The target was a PqqD family protein from an Anaerolineales bacterium.

Target sequence: MTETTRQPQIANDLIWRLLDNNAVVVSPHVGEVRVLNGIGTVIWQLLVEKKSPAQIEDFLVANYDVSHADAQKDIQDFIKDLADRGILIWDS

Starting minibinder: MTKEEFNELKKKAAIQFTVNKEDGVTLSLKQAIEIFLEFLKEYYGENAEEYELDEEEDFLSVSVENYDLYAELDEEDNVIYLVAVPKKQ

Computed backbone of the complex, before any changes:
């Protein structure tokens, strides 16, 4: 069973802005500013819009030159990395 | 300012942020000022309509009403570290 089939949520204490087409995320409890790359920014914005990982996968395949397998991996890696840092949290 | 002076500022900082480079994207000076001022406004009520910018070789500072903001720059003038130090009363 993979944890990435659950819906991740953006942590409550973040400030972020889209600056020059990159999401810039400030996490006070992590003590970090993070600038997301192009694909990471897209995934982030869709998570802000409450899209599920499956919906994000479909969006990436439809709008980018990427396979379903590669999109799924990119999404899972993104979610795991940010969840490990407490930037994303899992809903129940 | 020197690296040693910046390290002393970190001891006084109310807030410190490292810049995460794992995605291969750097934080520019413009981005850093914008996001940092927004953070201060949201979490501390700081009015950021006026600020003074002072650039030195590997560092910059921005002064707003209640905080002095400091950043360390890399050789390409990208921000790698940020601190906010409360002004003395």
């Amino acid at each position: 069973m993979t944890e990435t089939t659950r819906q991740p949520q953006i942590a409550n204490d973040l400030i972020w802005r889209l600056l020059d087409n990159n999401a810039v995320v400030v996490s006070p409890h992590v003590g970090e500013v993070r600038v997301l790359n192009g694909i990471g920014t897209v995934i982030w914005q869709l998570l802000v819009e409450k899209k599920s990982p499956a919906q994000i996968e479909d969006f990436l395949v439809a709008n980018y030159d990427v396979s379903h397998a590669d999109a799924q991996k990119d999404i899972q890696d993104f979610i795991k990395d940010l969840a490990d840092r407490g930037i994303l949290i899992w809903d129940s | 300012m020197t690296k040693e002076e910046f390290n002393e500022l970190k001891k006084k900082a109310a807030i410190q942020f490292t810049v995460n480079k794992e995605d291969g994207v750097t934080l520019s000076l413009k981005q850093a000022i914008e996001i940092f001022l927004e953070f201060l406004k949201e979490y501390y009520g700081e009015n950021a309509e006026e600020y003074e910018l002072d650039e030195e070789e590997d560092f910059l500072s921005v002064s707003v009403e209640n905080y002095d903001l400091y950043a360390e720059l890399d050789e390409e003038d990208n921000v790698i570290y940020l601190v906010a130090v409360p002004k003395k009363q």

All structures and effects on binding were computed, and none has been tested by experiment.

The first variant changed binder Gln16 to Tyr, Glu22 to Asp, Glu34 to Met and Phe39 to Met. On the target, Gln16 had grazed Gly31, Glu22 had formed salt bridges with Arg34 and Arg85, Glu34 had touched Leu19, and Phe39 had rested on Val26 and Pro28. The predicted binding call against the starting design was a large loss. No reliable pose emerged, and no single substitution could be blamed.

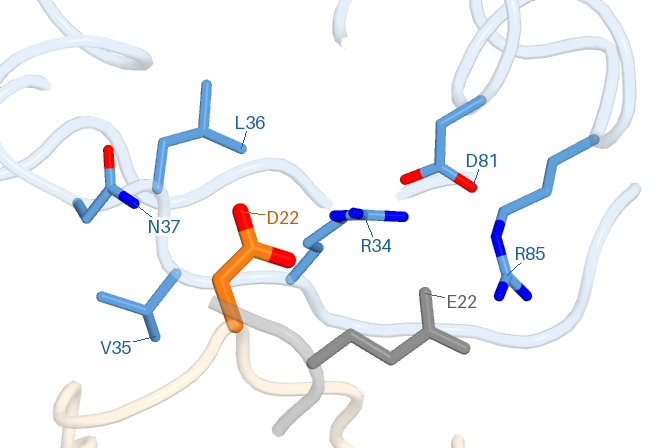
Glu22 to Asp, overlaid on the earlier pose near target Arg34 and Arg85, with the old side chain gray, the new one orange and target residues blue. Only one of the repeated predictions is pictured each time, with dashes for its possible hydrogen bonds; the text follows the consensus of the predictions, so the two can differ.

The second variant changed Asp23 to Thr, Glu34 to Asp, Ile35 to Tyr and Tyr43 to Arg. Asp23 had paired with target Arg34, Glu34 had touched Leu19, Ile35 had contacted Trp16, Arg17, Val24 and Val26, and Tyr43 had met Asp13 and Ile15. In short, much worse binding was predicted. The binder could not be placed with confidence, perhaps because several contacts were disturbed together.

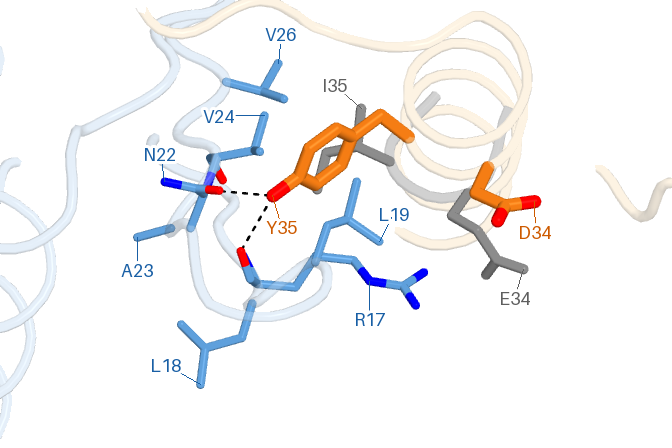
Ile35 to Tyr and Glu34 to Asp near target Arg17, Leu19, Val24 and Val26.

Next came Asn20 to Ile, Asp23 to Lys, Leu27 to Ile and Phe39 to Tyr. These positions had engaged, respectively, the target's Glu32 to Arg34 stretch, Arg34, Val33 and Val35, and Val26 and Pro28. Predicted affinity was reduced, and the pose was uncertain. Lysine may have been repelled by target Arg34, although its effect was not isolated.

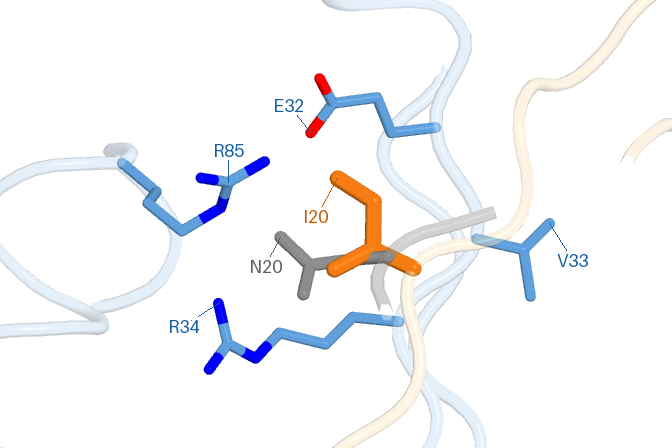
Asn20 to Ile beside target Glu32, Val33 and Arg34.

Gln31 to Arg altered a helix residue that had touched target Leu19 and Val24 and hydrogen bonded to the Leu19 backbone. The modeled call was a loss. Arginine gained a salt bridge with target Asp20 but gave up the glutamine's contacts, a trade that apparently did not pay.

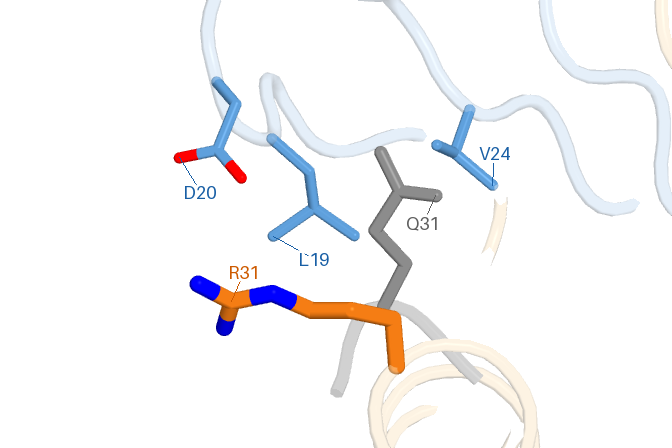
Gln31 to Arg near target Leu19, Asp20 and Val24.

Phe39 to Ala removed the helix-borne ring that had covered target Val26 and Pro28. The forecast was for worse binding. Alanine merely brushed target Ile15, suggesting that this nonpolar patch needed a larger side chain to bury it.

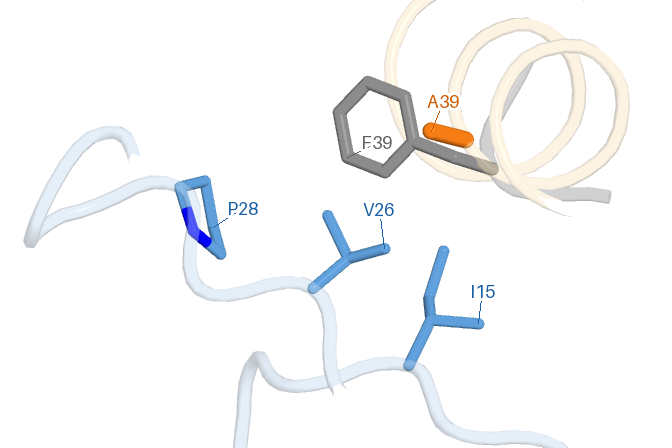
Phe39 to Ala facing target Ile15, Val26 and Pro28.

Asn20 to Asp charged a strand residue whose side chain had hydrogen bonded to target Glu32 and touched Arg34. Computed affinity fell, and no dependable pose was found. Aspartate could not donate that hydrogen bond and probably repelled the glutamate.

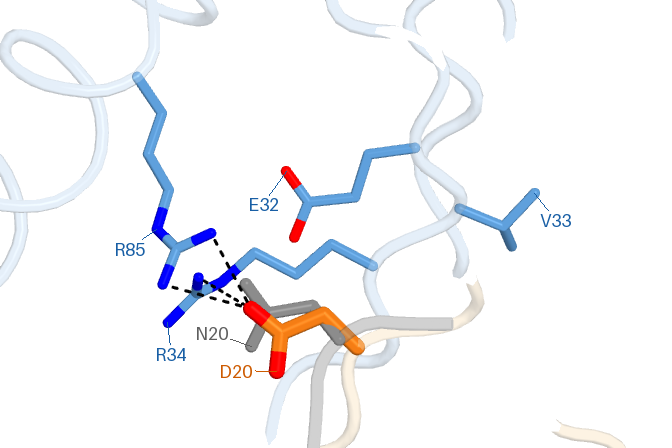
Asn20 to Asp beside target Glu32 and Arg34.

Leu27 to Gln changed a loop residue that had lain against target Val33 and Val35. The call was a large predicted loss, with the binder's position unresolved. A polar amide was probably a poor partner for these valines, which offered its side chain no hydrogen bonds.

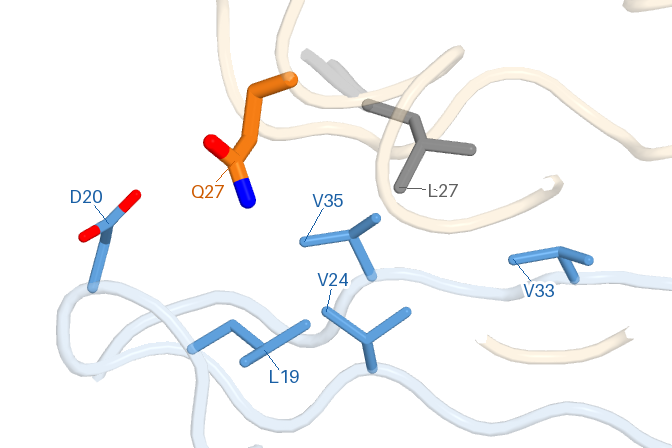
Leu27 to Gln, overlaid on the earlier pose near target Val33 and Val35.

Another variant combined Glu22 to Asp, Asp23 to Trp, Phe39 to Arg and Glu42 to Met. Glu22 and Asp23 had both paired with target Arg34, while Phe39 had covered Val26 and Pro28 and Glu42 had touched Ile15. In brief, binding was expected to be much worse, and no trustworthy pose resulted. Putting a charge on the nonpolar patch was one plausible cause. The starting design remained the current lead.

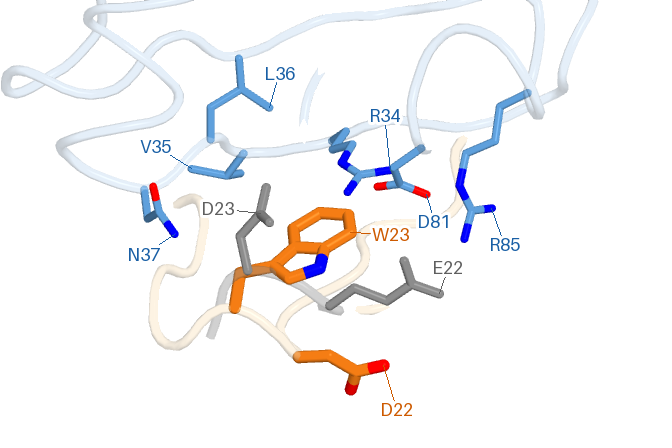
Asp23 to Trp and Glu22 to Asp, overlaid on the earlier pose near target Arg34, Asn37 and Arg85.

Val25 to Ala trimmed a loop residue in contact with target Val35 and Asn37. Predicted affinity was greatly improved, and this variant became the current lead. Alanine kept both contacts, while binder Asn20 and Glu22 gained backbone hydrogen bonds to target Val35. The smaller side chain may have let the binder's strand settle against the target's. Those bonds had also appeared with Gln31 to Arg, however, so they were not a full explanation.

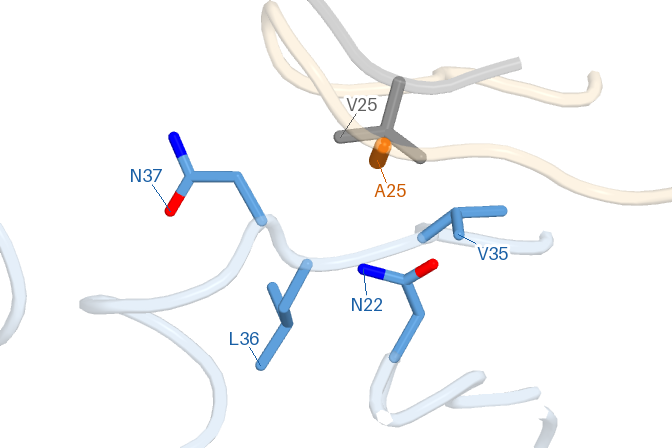
Val25 to Ala beside target Val35 and Asn37.

On this background, Asn20 to Ile was tested alone. Asparagine had hydrogen bonded to target Glu32 and, through its backbone, to Val33 and Val35. The modeled binding call was essentially no change, and the current lead stayed. Isoleucine kept the backbone bonds and lay against target Glu32 and Arg34, so the side-chain hydrogen bond appeared dispensable.

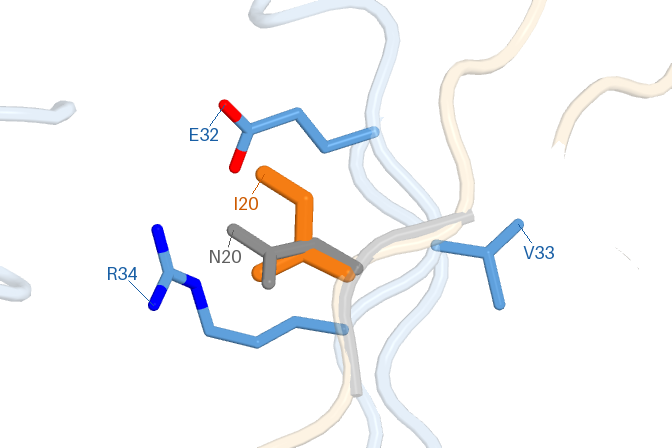
Asn20 to Ile alongside target Glu32, Val33 and Arg34.

Asn20 to Ile was then joined by Glu22 to Asp, Ile35 to Met and Glu38 to Trp. In the current lead, Asn20 had bonded to target Glu32, Glu22 had run along Val35 to Asn37 near the like-charged Asp81, Ile35 had touched Arg17, Val24 and Val26, and Glu38 had formed a salt bridge with Arg17. The short version was likely better binding, and all four substitutions were carried forward in the new lead. On the target, Ile20 touched Arg34, Asp22 paired with that arginine, Met35 reached Leu19, Val24 and Val33, and Trp38 covered Ile15, Trp16 and Arg17. Better charge pairing and wider nonpolar contact could both have contributed.

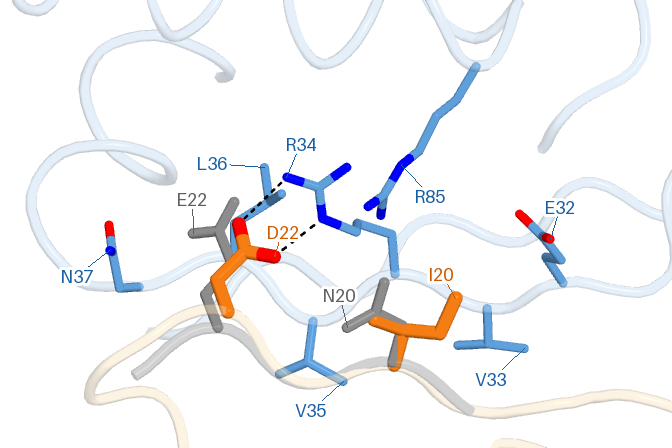
Glu22 to Asp and Asn20 to Ile along target Glu32 to Asn37.

Phe39 to Tyr added a hydroxyl to the ring that now touched target Ile15, Val26 and Pro28. Computed affinity was sharply reduced. Tyrosine touched the same residues, so the contacts did not explain the drop, though burying an unpaired hydroxyl may have been costly.

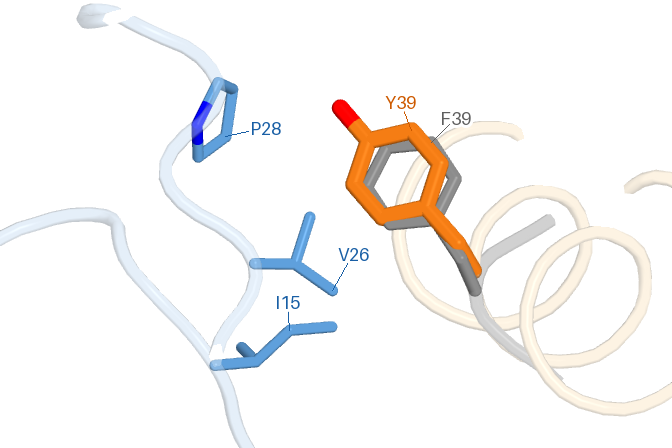
Phe39 to Tyr against target Ile15, Val26 and Pro28.

Trp38 to Glu restored the original residue where tryptophan had spanned target Ile15 to Arg17. The predicted call was a loss. The salt bridge with target Arg17 returned, but broad aromatic contact was apparently worth more. This reversal supported a contribution from Trp38 to the earlier gain.

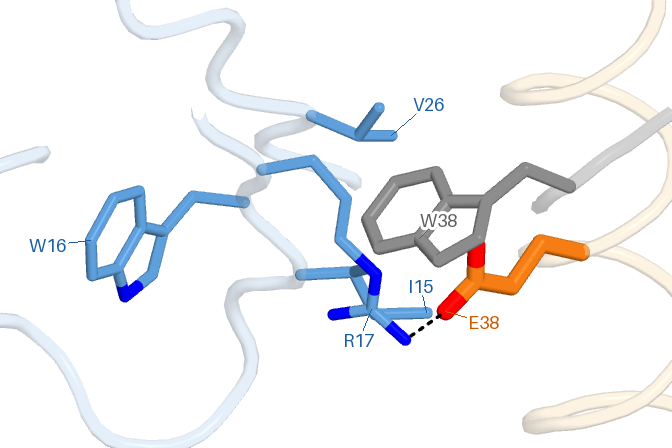
Trp38 to Glu near target Ile15, Trp16 and Arg17.

A further variant changed Val19 to Ala, Ala25 to Phe, Glu42 to Asp and Tyr43 to Phe. On the target, Val19 had touched Val33, Ala25 had met Val35 and Asn37, Glu42 had skimmed Ile15, and Tyr43 had rested on Pro28. Put briefly, much worse binding was predicted. Phe25 widened its contacts and Asp42 paired with target Arg17, but Ala19 scarcely reached Val33 and Ile20 lost its backbone bond to Val35. Bulk at position 25 may have loosened the strand pairing, although the other substitutions could have shared the blame.

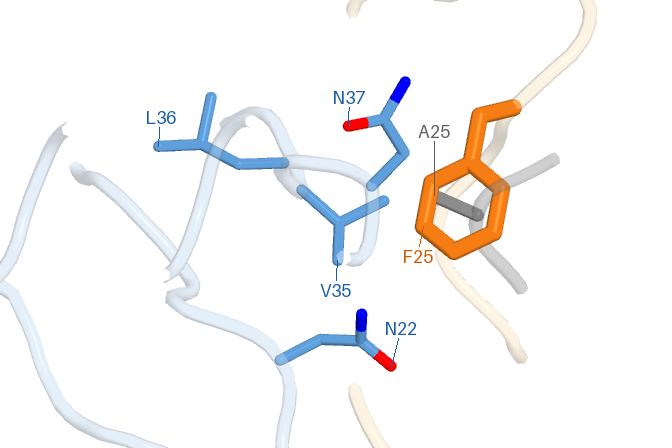
Ala25 to Phe near target Asn22, Val35, Leu36 and Asn37.

Gln16 to Met, Asp23 to Trp, Thr26 to Ser and Tyr43 to Phe were made together. Gln16 had grazed target Gly31, Asp23 had hydrogen bonded to Asn37, Thr26 had brushed Asn22 and Val35, and Tyr43 had touched Pro28. Modeled affinity was greatly reduced. Trp23 reached target Asp77, Phe78 and Asp81, while Asp22 lost its backbone bond to Val35. The added contacts may have come at the expense of strand pairing, but no substitution was isolated.

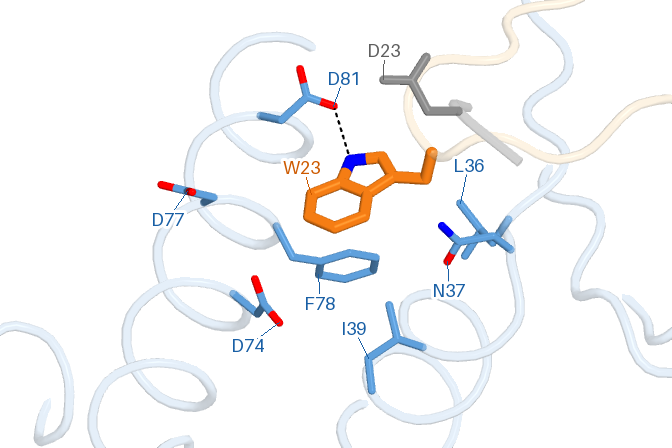
Asp23 to Trp near target Asn37, Asp77, Phe78 and Asp81, with the old binder overlaid on the new pose.

Ala25 to Glu put a longer, charged side chain where alanine had touched target Val35 and Asn37. The computed call was a large loss. Glutamate hydrogen bonded to target Asn22 but left Val35, and binder Asp23 lost its bond to Asn37. As with valine and phenylalanine, the site seemed to accommodate a larger residue poorly.

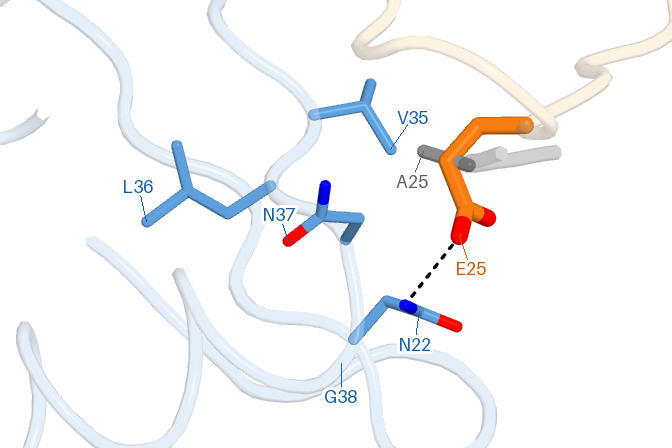
Ala25 to Glu near target Asn22, Val35 and Asn37.

The best design overall thus carried Asn20 to Ile, Glu22 to Asp, Val25 to Ala, Ile35 to Met and Glu38 to Trp. It had a confidently modeled interface and was predicted to bind far better than the starting design.

Final sequence: MTKEEFNELKKKAAIQFTVIKDDGATLSLKQAIEMFLWFLKEYYGENAEEYELDEEEDFLSVSVENYDLYAELDEEDNVIYLVAVPKKQ

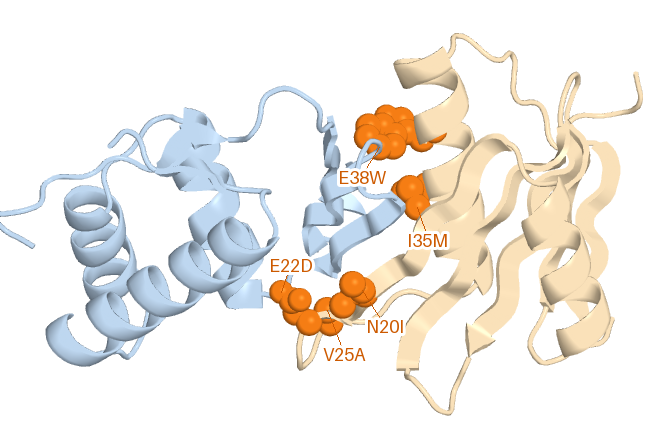
The final complex, with the target pale blue, the binder pale orange and the side chains that differ from the start shown as orange spheres.

The predictions favored a binder strand whose backbone, at positions 18, 20 and 22, paired with target Gly31, Val33 and Val35. Position 20 accepted Asn or Ile, and Asp22 complemented target Arg34. The adjoining loop did best with a small Ala25 and a nonpolar Leu27 against target Val35. Binder Phe17, Met35, Trp38 and Phe39 covered the largely nonpolar surface of target Ile15, Leu19, Val24, Val26, Pro28 and Val33, with the clearest support for tryptophan at 38 and phenylalanine at 39. The models disfavored an acid at 20, a larger or charged residue at 25, a polar one at 27, and either shrinking the side chain or adding a hydroxyl at 39. They also argued against trading existing packing at 31 or 38 for a salt bridge.